Mutating an antibody Fv against a bacterial DUF3850 protein

The target was a bacterial DUF3850 domain-containing protein: MSKTHHLKTDHDMFRAVIAGKKTCEIRFDDRGFKVGDTLILKETLYTGEEMKGSESMPLIYTGYEHMTKIKHILRGPVYGLMEGWVILSI

The starting binder was this antibody Fv: VH: EVKLVESGGGLVQPGGSLSLSCAASGFTFSDYWMTWVRQPPGKALEWLALIRTARQGSTTEYSASVKGRFTISRDNSQSILYLQMNALRAEDSATYYCTRHNIELRAMDYWGQGTTLTVSS VL: DIQMTQSPASLSVSVGETVTITCRATKNVNKYLAWYQQKQGRSPQLLVYAASNLLDGVPSRFSGSGSGTQFSLRINSLQSEDFGNYYCQHNMEMPLTFGGGTKLEIK

The predicted pose of the binder on its target:
Amino acid sequence: MSKTHHLKTDHDMFRAVIAGKKTCEIRFDDRGFKVGDTLILKETLYTGEEMKGSESMPLIYTGYEHMTKIKHILRGPVYGLMEGWVILSI
Amino acid sequence: EVKLVESGGGLVQPGGSLSLSCAASGFTFSDYWMTWVRQPPGKALEWLALIRTARQGSTTEYSASVKGRFTISRDNSQSILYLQMNALRAEDSATYYCTRHNIELRAMDYWGQGTTLTVSS
Amino acid sequence: DIQMTQSPASLSVSVGETVTITCRATKNVNKYLAWYQQKQGRSPQLLVYAASNLLDGVPSRFSGSGSGTQFSLRINSLQSEDFGNYYCQHNMEMPLTFGGGTKLEIK
């Protein structure tokens, strides 16, 4: 059975995906990504870096979302990609 | 040609209910987010509700002014958007517009002609 | 919620003049601001998306500008068909609120 994964997505990265310019996701695979799984990319108001650096920038979703599917998975360690990390083609 | 046609407006007493519908044609309805926007006579536009695609689970967003009273829904097989309105108040009197939300543009790129609701005693 | 303040509320001008309408957001909305035109007795129509992009078919005398919290719609060489109401709307985060509108009237 295919799974659905909800991923926090920085605003700039979200825009690049919508425009068709960004066609991959780089993630630590803590949830068992598989080819054919669905990704729901959820745009956040603040970037991941901003949220780490400031208590005044909490996790807030803009309400904009994009659905895509995993077409291919490159699993580390390989080509400088660390063990446990994956590149998801979308 | 993209076309949105609202219907179901009318005269209702305070506390009453009414359901609006919007017939969509000329595009793949199920691929688009849809919204309702209203405009009281002589006043500004007010965004009310949004429904996402079936593939996204038809999830919804509401303005605070209607949350809990209005329900947006869609029938993708018939290409119809709905707005169920309950507990109506005088301030809900307005023209109601069905709109298509284009996520790439981040804007409502097509609007219907509107249907008018009057809530009066 | 993000509030949008539009100015002026109304404006009387002559055909051929240049008009600028402004819109201010209470929070940063990046470039996610749309402009709509609503002629008397008609439904709104999209003119500008993402602050500065004209929808296909919109005359080049219209231009949008701004980012962050300050935005403008400019109409050069106003034509008789341009009279009506203009609304800005942010599309940064839900709820997607509109400005109060600007009524553009013939002098």

The site spanned a helical patch around H11, R15 and I18, loop residues L45 and I60 to Y64, and strand residues E43 and E65 to M67. Binder residues take H: or L: for the heavy or light chain, each numbered sequentially; target residues have no prefix. All structures and binding effects here were predicted, not measured. Each trial was compared with its parent, the best design up to then.

Trial 1, H:I103V/L:N91D, was a large predicted loss. In the parent, H:I103 in CDR-H3 lay against Y64, and L:N91 in CDR-L3 hydrogen-bonded to it. The variant could not be placed reliably, so neither the shorter side chain nor the new charge could be singled out.

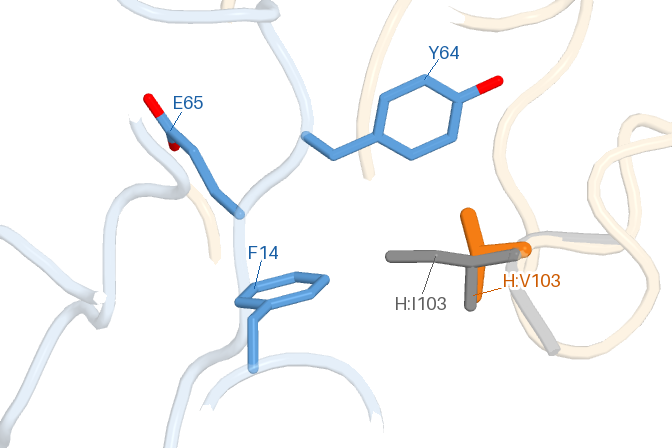
H:I103V near F14, Y64 and E65, overlaid on the parent's pose, with the old side chain gray, the new one orange and target residues blue. These views use one predicted model apiece and draw its polar contacts as dashes; the text goes by what most predictions agree on, which may be fewer bonds.

Trial 2, H:W33Y/H:R55Q, was superior by the score. The CDR-H1 tyrosine kept tryptophan's packing on Y64 and added a hydrogen bond to the E65 backbone, plausibly through its hydroxyl. In CDR-H2, glutamine rested on M67 as arginine had. Both mutations entered the parent.

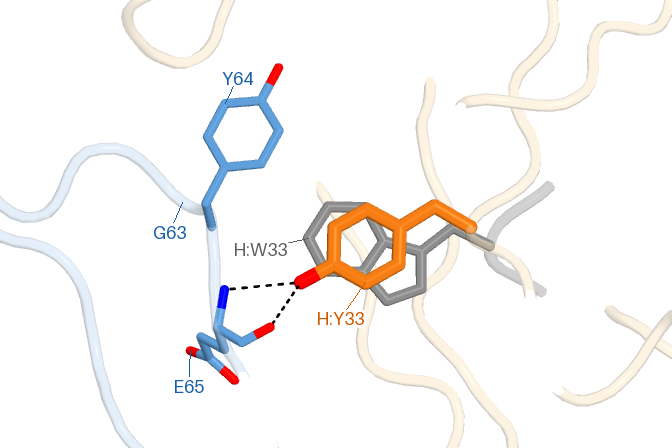
H:W33Y with G63, Y64 and E65.

Trial 3, L:N91E, brought a predicted loss. Glutamate kept the backbone hydrogen bond to Y64 and added another, but L:Y32 stopped packing on H11. The extra bond may not have repaid the cost of drawing a charge out of water.

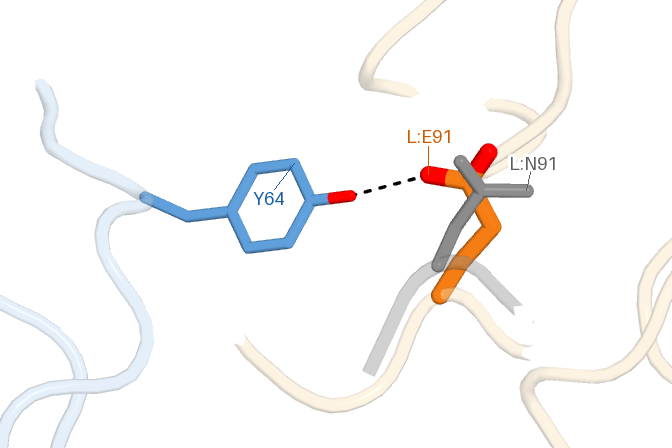
L:N91E with Y64.

In trial 4, H:R106E was far inferior by the score. This CDR-H3 arginine had formed a salt bridge with E43 while lying against Y64. Glutamate did neither and paired with R15 instead, apparently a poor substitute.

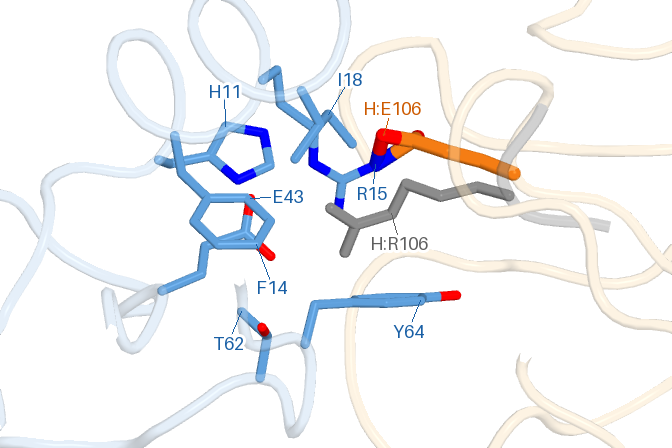
H:R106E with R15, E43, Y64 and nearby residues.

Trial 5, H:I103Y/L:Y32S, gave a predicted loss. H:Y103 kept the packing on I18 and Y64 and gained a hydrogen bond to H66. In CDR-L1, however, serine gave up tyrosine's packing and hydrogen bond with H11 and only grazed R15, while H:R106 came close to that like charge. Either mutation could have been responsible.

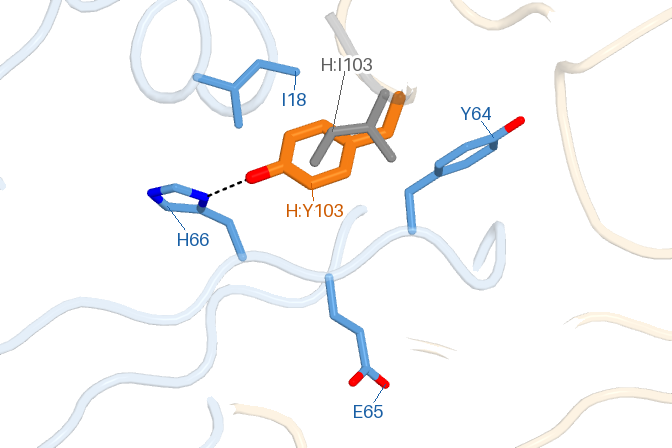
H:I103Y with I18, Y64, E65 and H66.

Trial 6, H:T59R/H:H101A, was inferior by the score. In CDR-H2, arginine turned a glancing contact with E65 into a salt bridge. In CDR-H3, alanine lost both the hydrogen bond and the packing that histidine had offered Y64. That loss probably outweighed the new charge pair, though the two were not tested apart.

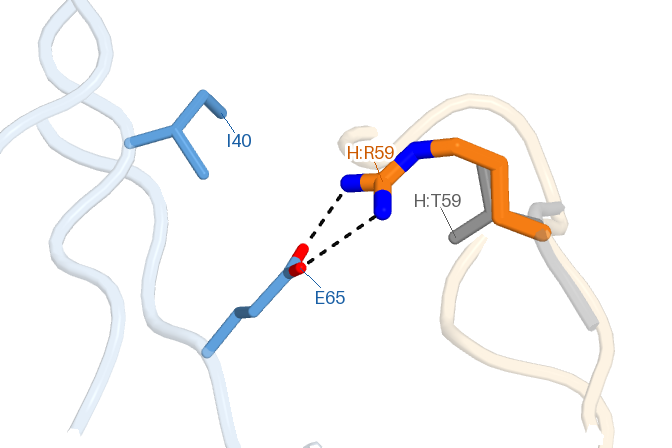
H:T59R with I40 and E65.

Trial 7, H:R106K/L:L96I, produced a large predicted loss. The parent's arginine had engaged E43 and Y64, while L:L96 in CDR-L3 only brushed Y64. No dependable binding mode emerged for the variant. Lysine keeps the charge but lacks arginine's flat guanidinium group, which may have mattered, although the isoleucine could also have contributed.

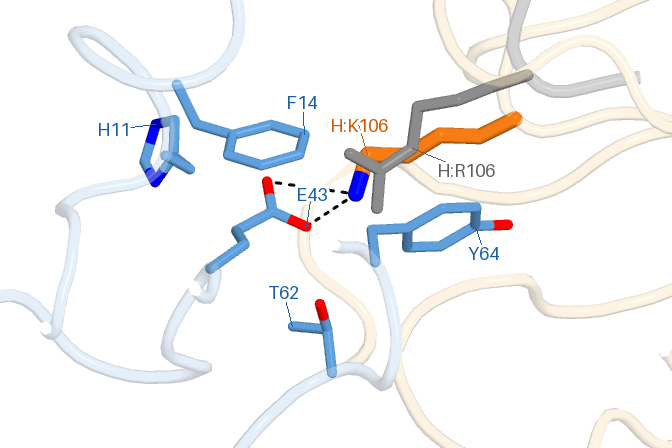
H:R106K with E43, Y64 and nearby residues.

Trial 8, H:Q56N/L:N30L, yielded a predicted gain. The shorter asparagine in CDR-H2 lost its packing and hydrogen bond with E65, while neighboring H:Q55 gained a bond to the M67 backbone. In CDR-L1, leucine packed against H11, which asparagine had only skimmed, and L:M92 joined it there. Better nonpolar cover of that ring was a plausible cause, but not an isolated one. Both mutations were kept.

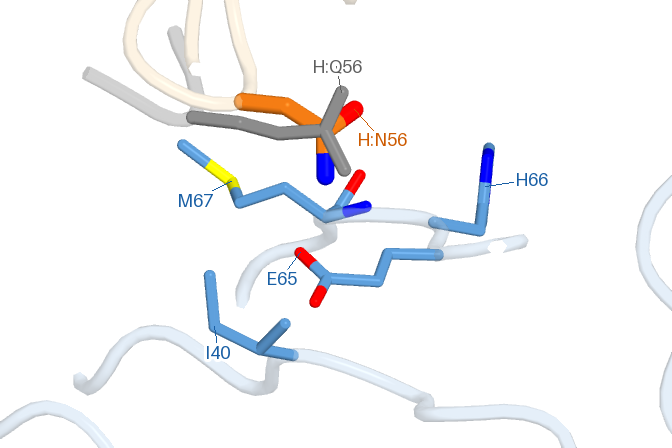
H:Q56N with I40, E65, H66 and M67.

Trial 9, L:E93M, was superior by the score and became the parent. Both side chains at this CDR-L3 position packed on L45 and T62, and the bond from H:Q55 to M67 disappeared, so added contacts did not explain the gain. More likely, methionine suited the nonpolar L45 better than a charged carboxylate had.

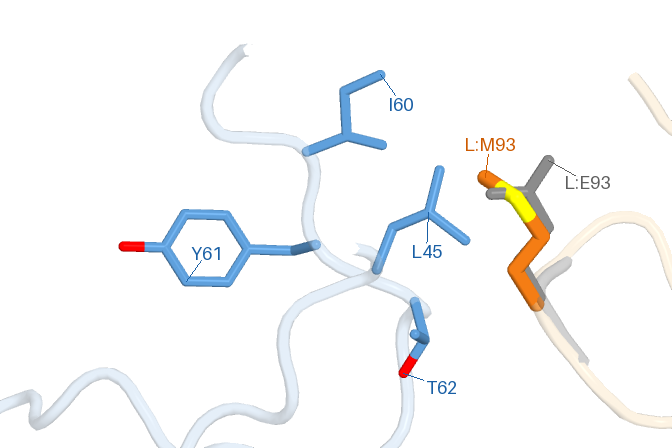
L:E93M with L45, I60, Y61 and T62.

With H:Y33M/L:M92F, trial 10 showed a large predicted loss. H:M33 still lay against Y64 but no longer bonded to the E65 backbone. In CDR-L3, the rigid phenylalanine kept L45 but lost H11, and L:Y32 lost a hydrogen bond it had been making to R15. With both chains giving up contacts, the cause could not be assigned to one mutation.

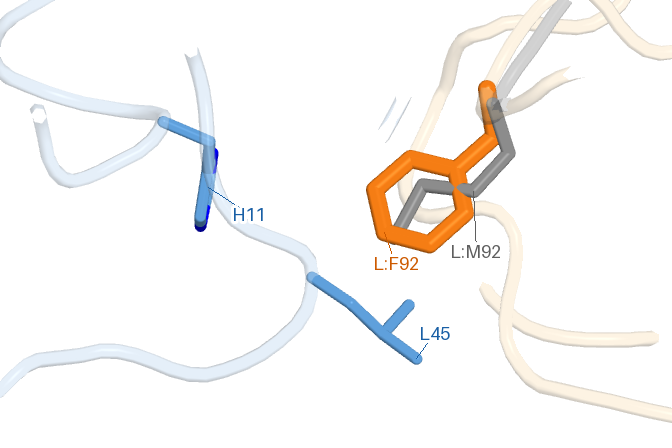
L:M92F with H11 and L45.

Trial 11, L:Y32N, was about level by the score, and the parent stayed. Asparagine kept the hydrogen bond to R15, but neither it nor L:M92 packed on H11, and H:R106 pressed against the like-charged R15. The aromatic ring seemed dispensable in this parent.

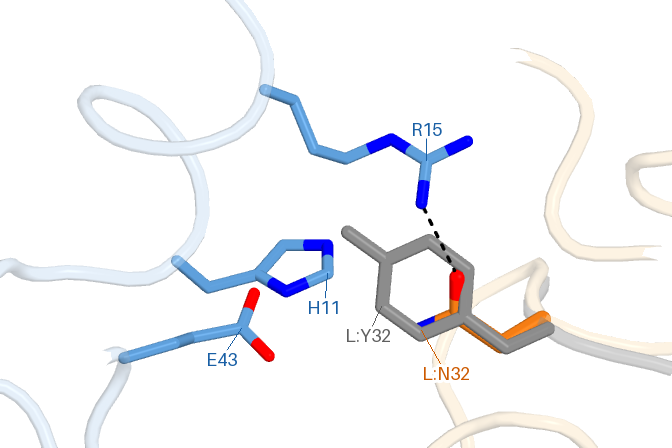
L:Y32N with H11, R15 and E43.

Trial 12, L:M94Y, came out as a predicted loss. Tyrosine preserved this CDR-L3 position's backbone-to-backbone hydrogen bond with T62 and its packing on G63 and Y64. Yet H:Y33 and L:L96 both lost their packing on Y64, suggesting that the bulkier ring disturbed its neighbors.

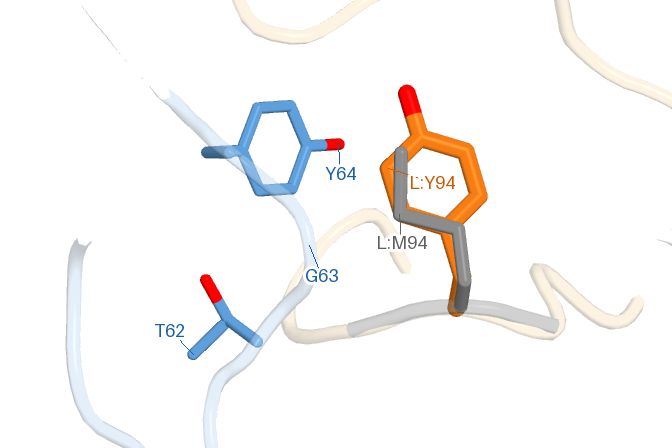
L:M94Y with T62, G63 and Y64.

Trial 13, L:Y32I, made no appreciable predicted difference and was not kept. Unlike asparagine, isoleucine retained the packing on H11 and dropped the bond to R15. H:Q55 regained its bond to M67, while H:E104 lost its packing on I18 and L:M92 its packing on H11. Either of tyrosine's two contacts apparently sufficed.

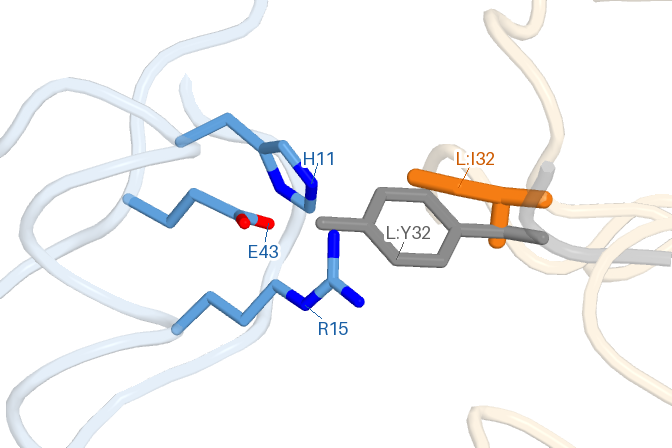
L:Y32I with H11, R15 and E43.

Trial 14, H:R106I, was far inferior by the score. Isoleucine lost both E43 and Y64 and settled against R15, while L:Y32 lost its bond to R15 and L:M92 left H11. As with glutamate, contact with R15 did not seem to replace what arginine had provided.

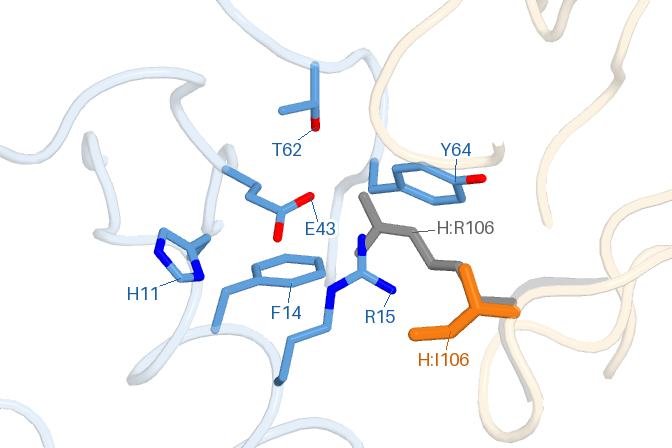
H:R106I with R15, E43, Y64 and nearby residues.

Trial 15, H:Q55R, scored about the same as the parent, which was retained. The restored arginine packed on M67 just as glutamine had. This suggested that H:W33Y had supplied the gain in trial 2, although the background had since changed.

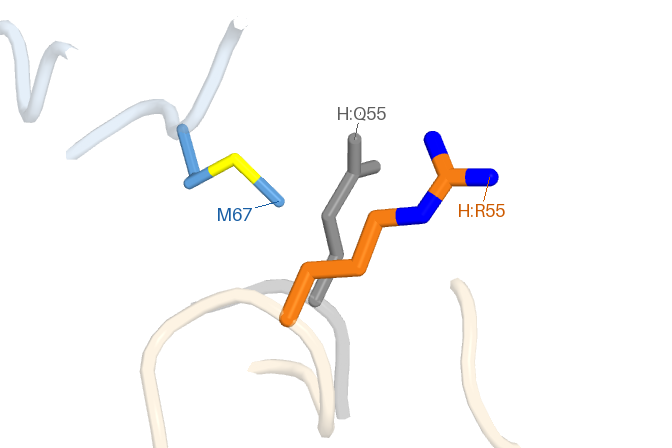
H:Q55R with M67.

The best design carried H:W33Y/H:R55Q/H:Q56N/L:N30L/L:E93M. It was far superior to the start by the score, with a confidently modelled interface: VH: EVKLVESGGGLVQPGGSLSLSCAASGFTFSDYYMTWVRQPPGKALEWLALIRTAQNGSTTEYSASVKGRFTISRDNSQSILYLQMNALRAEDSATYYCTRHNIELRAMDYWGQGTTLTVSS VL: DIQMTQSPASLSVSVGETVTITCRATKNVLKYLAWYQQKQGRSPQLLVYAASNLLDGVPSRFSGSGSGTQFSLRINSLQSEDFGNYYCQHNMMMPLTFGGGTKLEIK

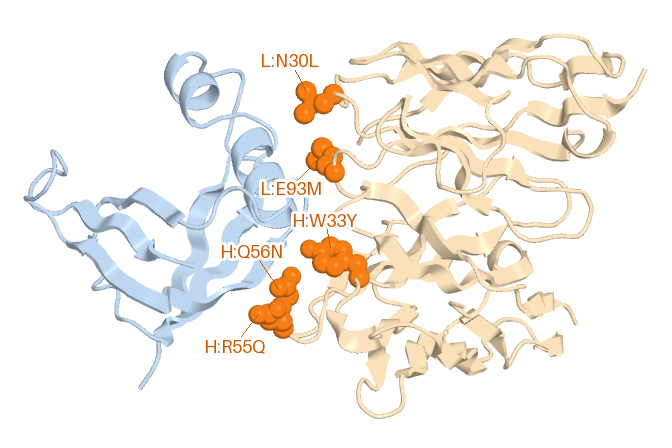
The final complex, with the target pale blue, the binder pale orange and side chains that differ from the start as orange spheres.

The predictions favored a binder built around Y64, enclosed by H:Y33, H:H101, H:I103, H:R106, L:M94 and L:L96. The clearest preference was for arginine at H:106, reaching both E43 and Y64; every variant that replaced it was a large predicted loss. Hydrogen bonds to the target backbone ran alongside, from H:Y33 to E65, H:R52 to G63 and L:M94 to T62. Tyrosine at H:33 and histidine at H:101 appeared to suit their places by combining a ring with a hydrogen-bonding group, though each was changed only in paired mutations.

Around H11 and L45, the predictions favored nonpolar side chains: methionine at L:93 and, less certainly, leucine at L:30 and methionine at L:92. L:32 tolerated asparagine or isoleucine, and H:55 accepted glutamine or arginine. They disfavored acids at L:91 and L:93, a bulky ring at L:94, and trading contacts with Y64 for a salt bridge elsewhere.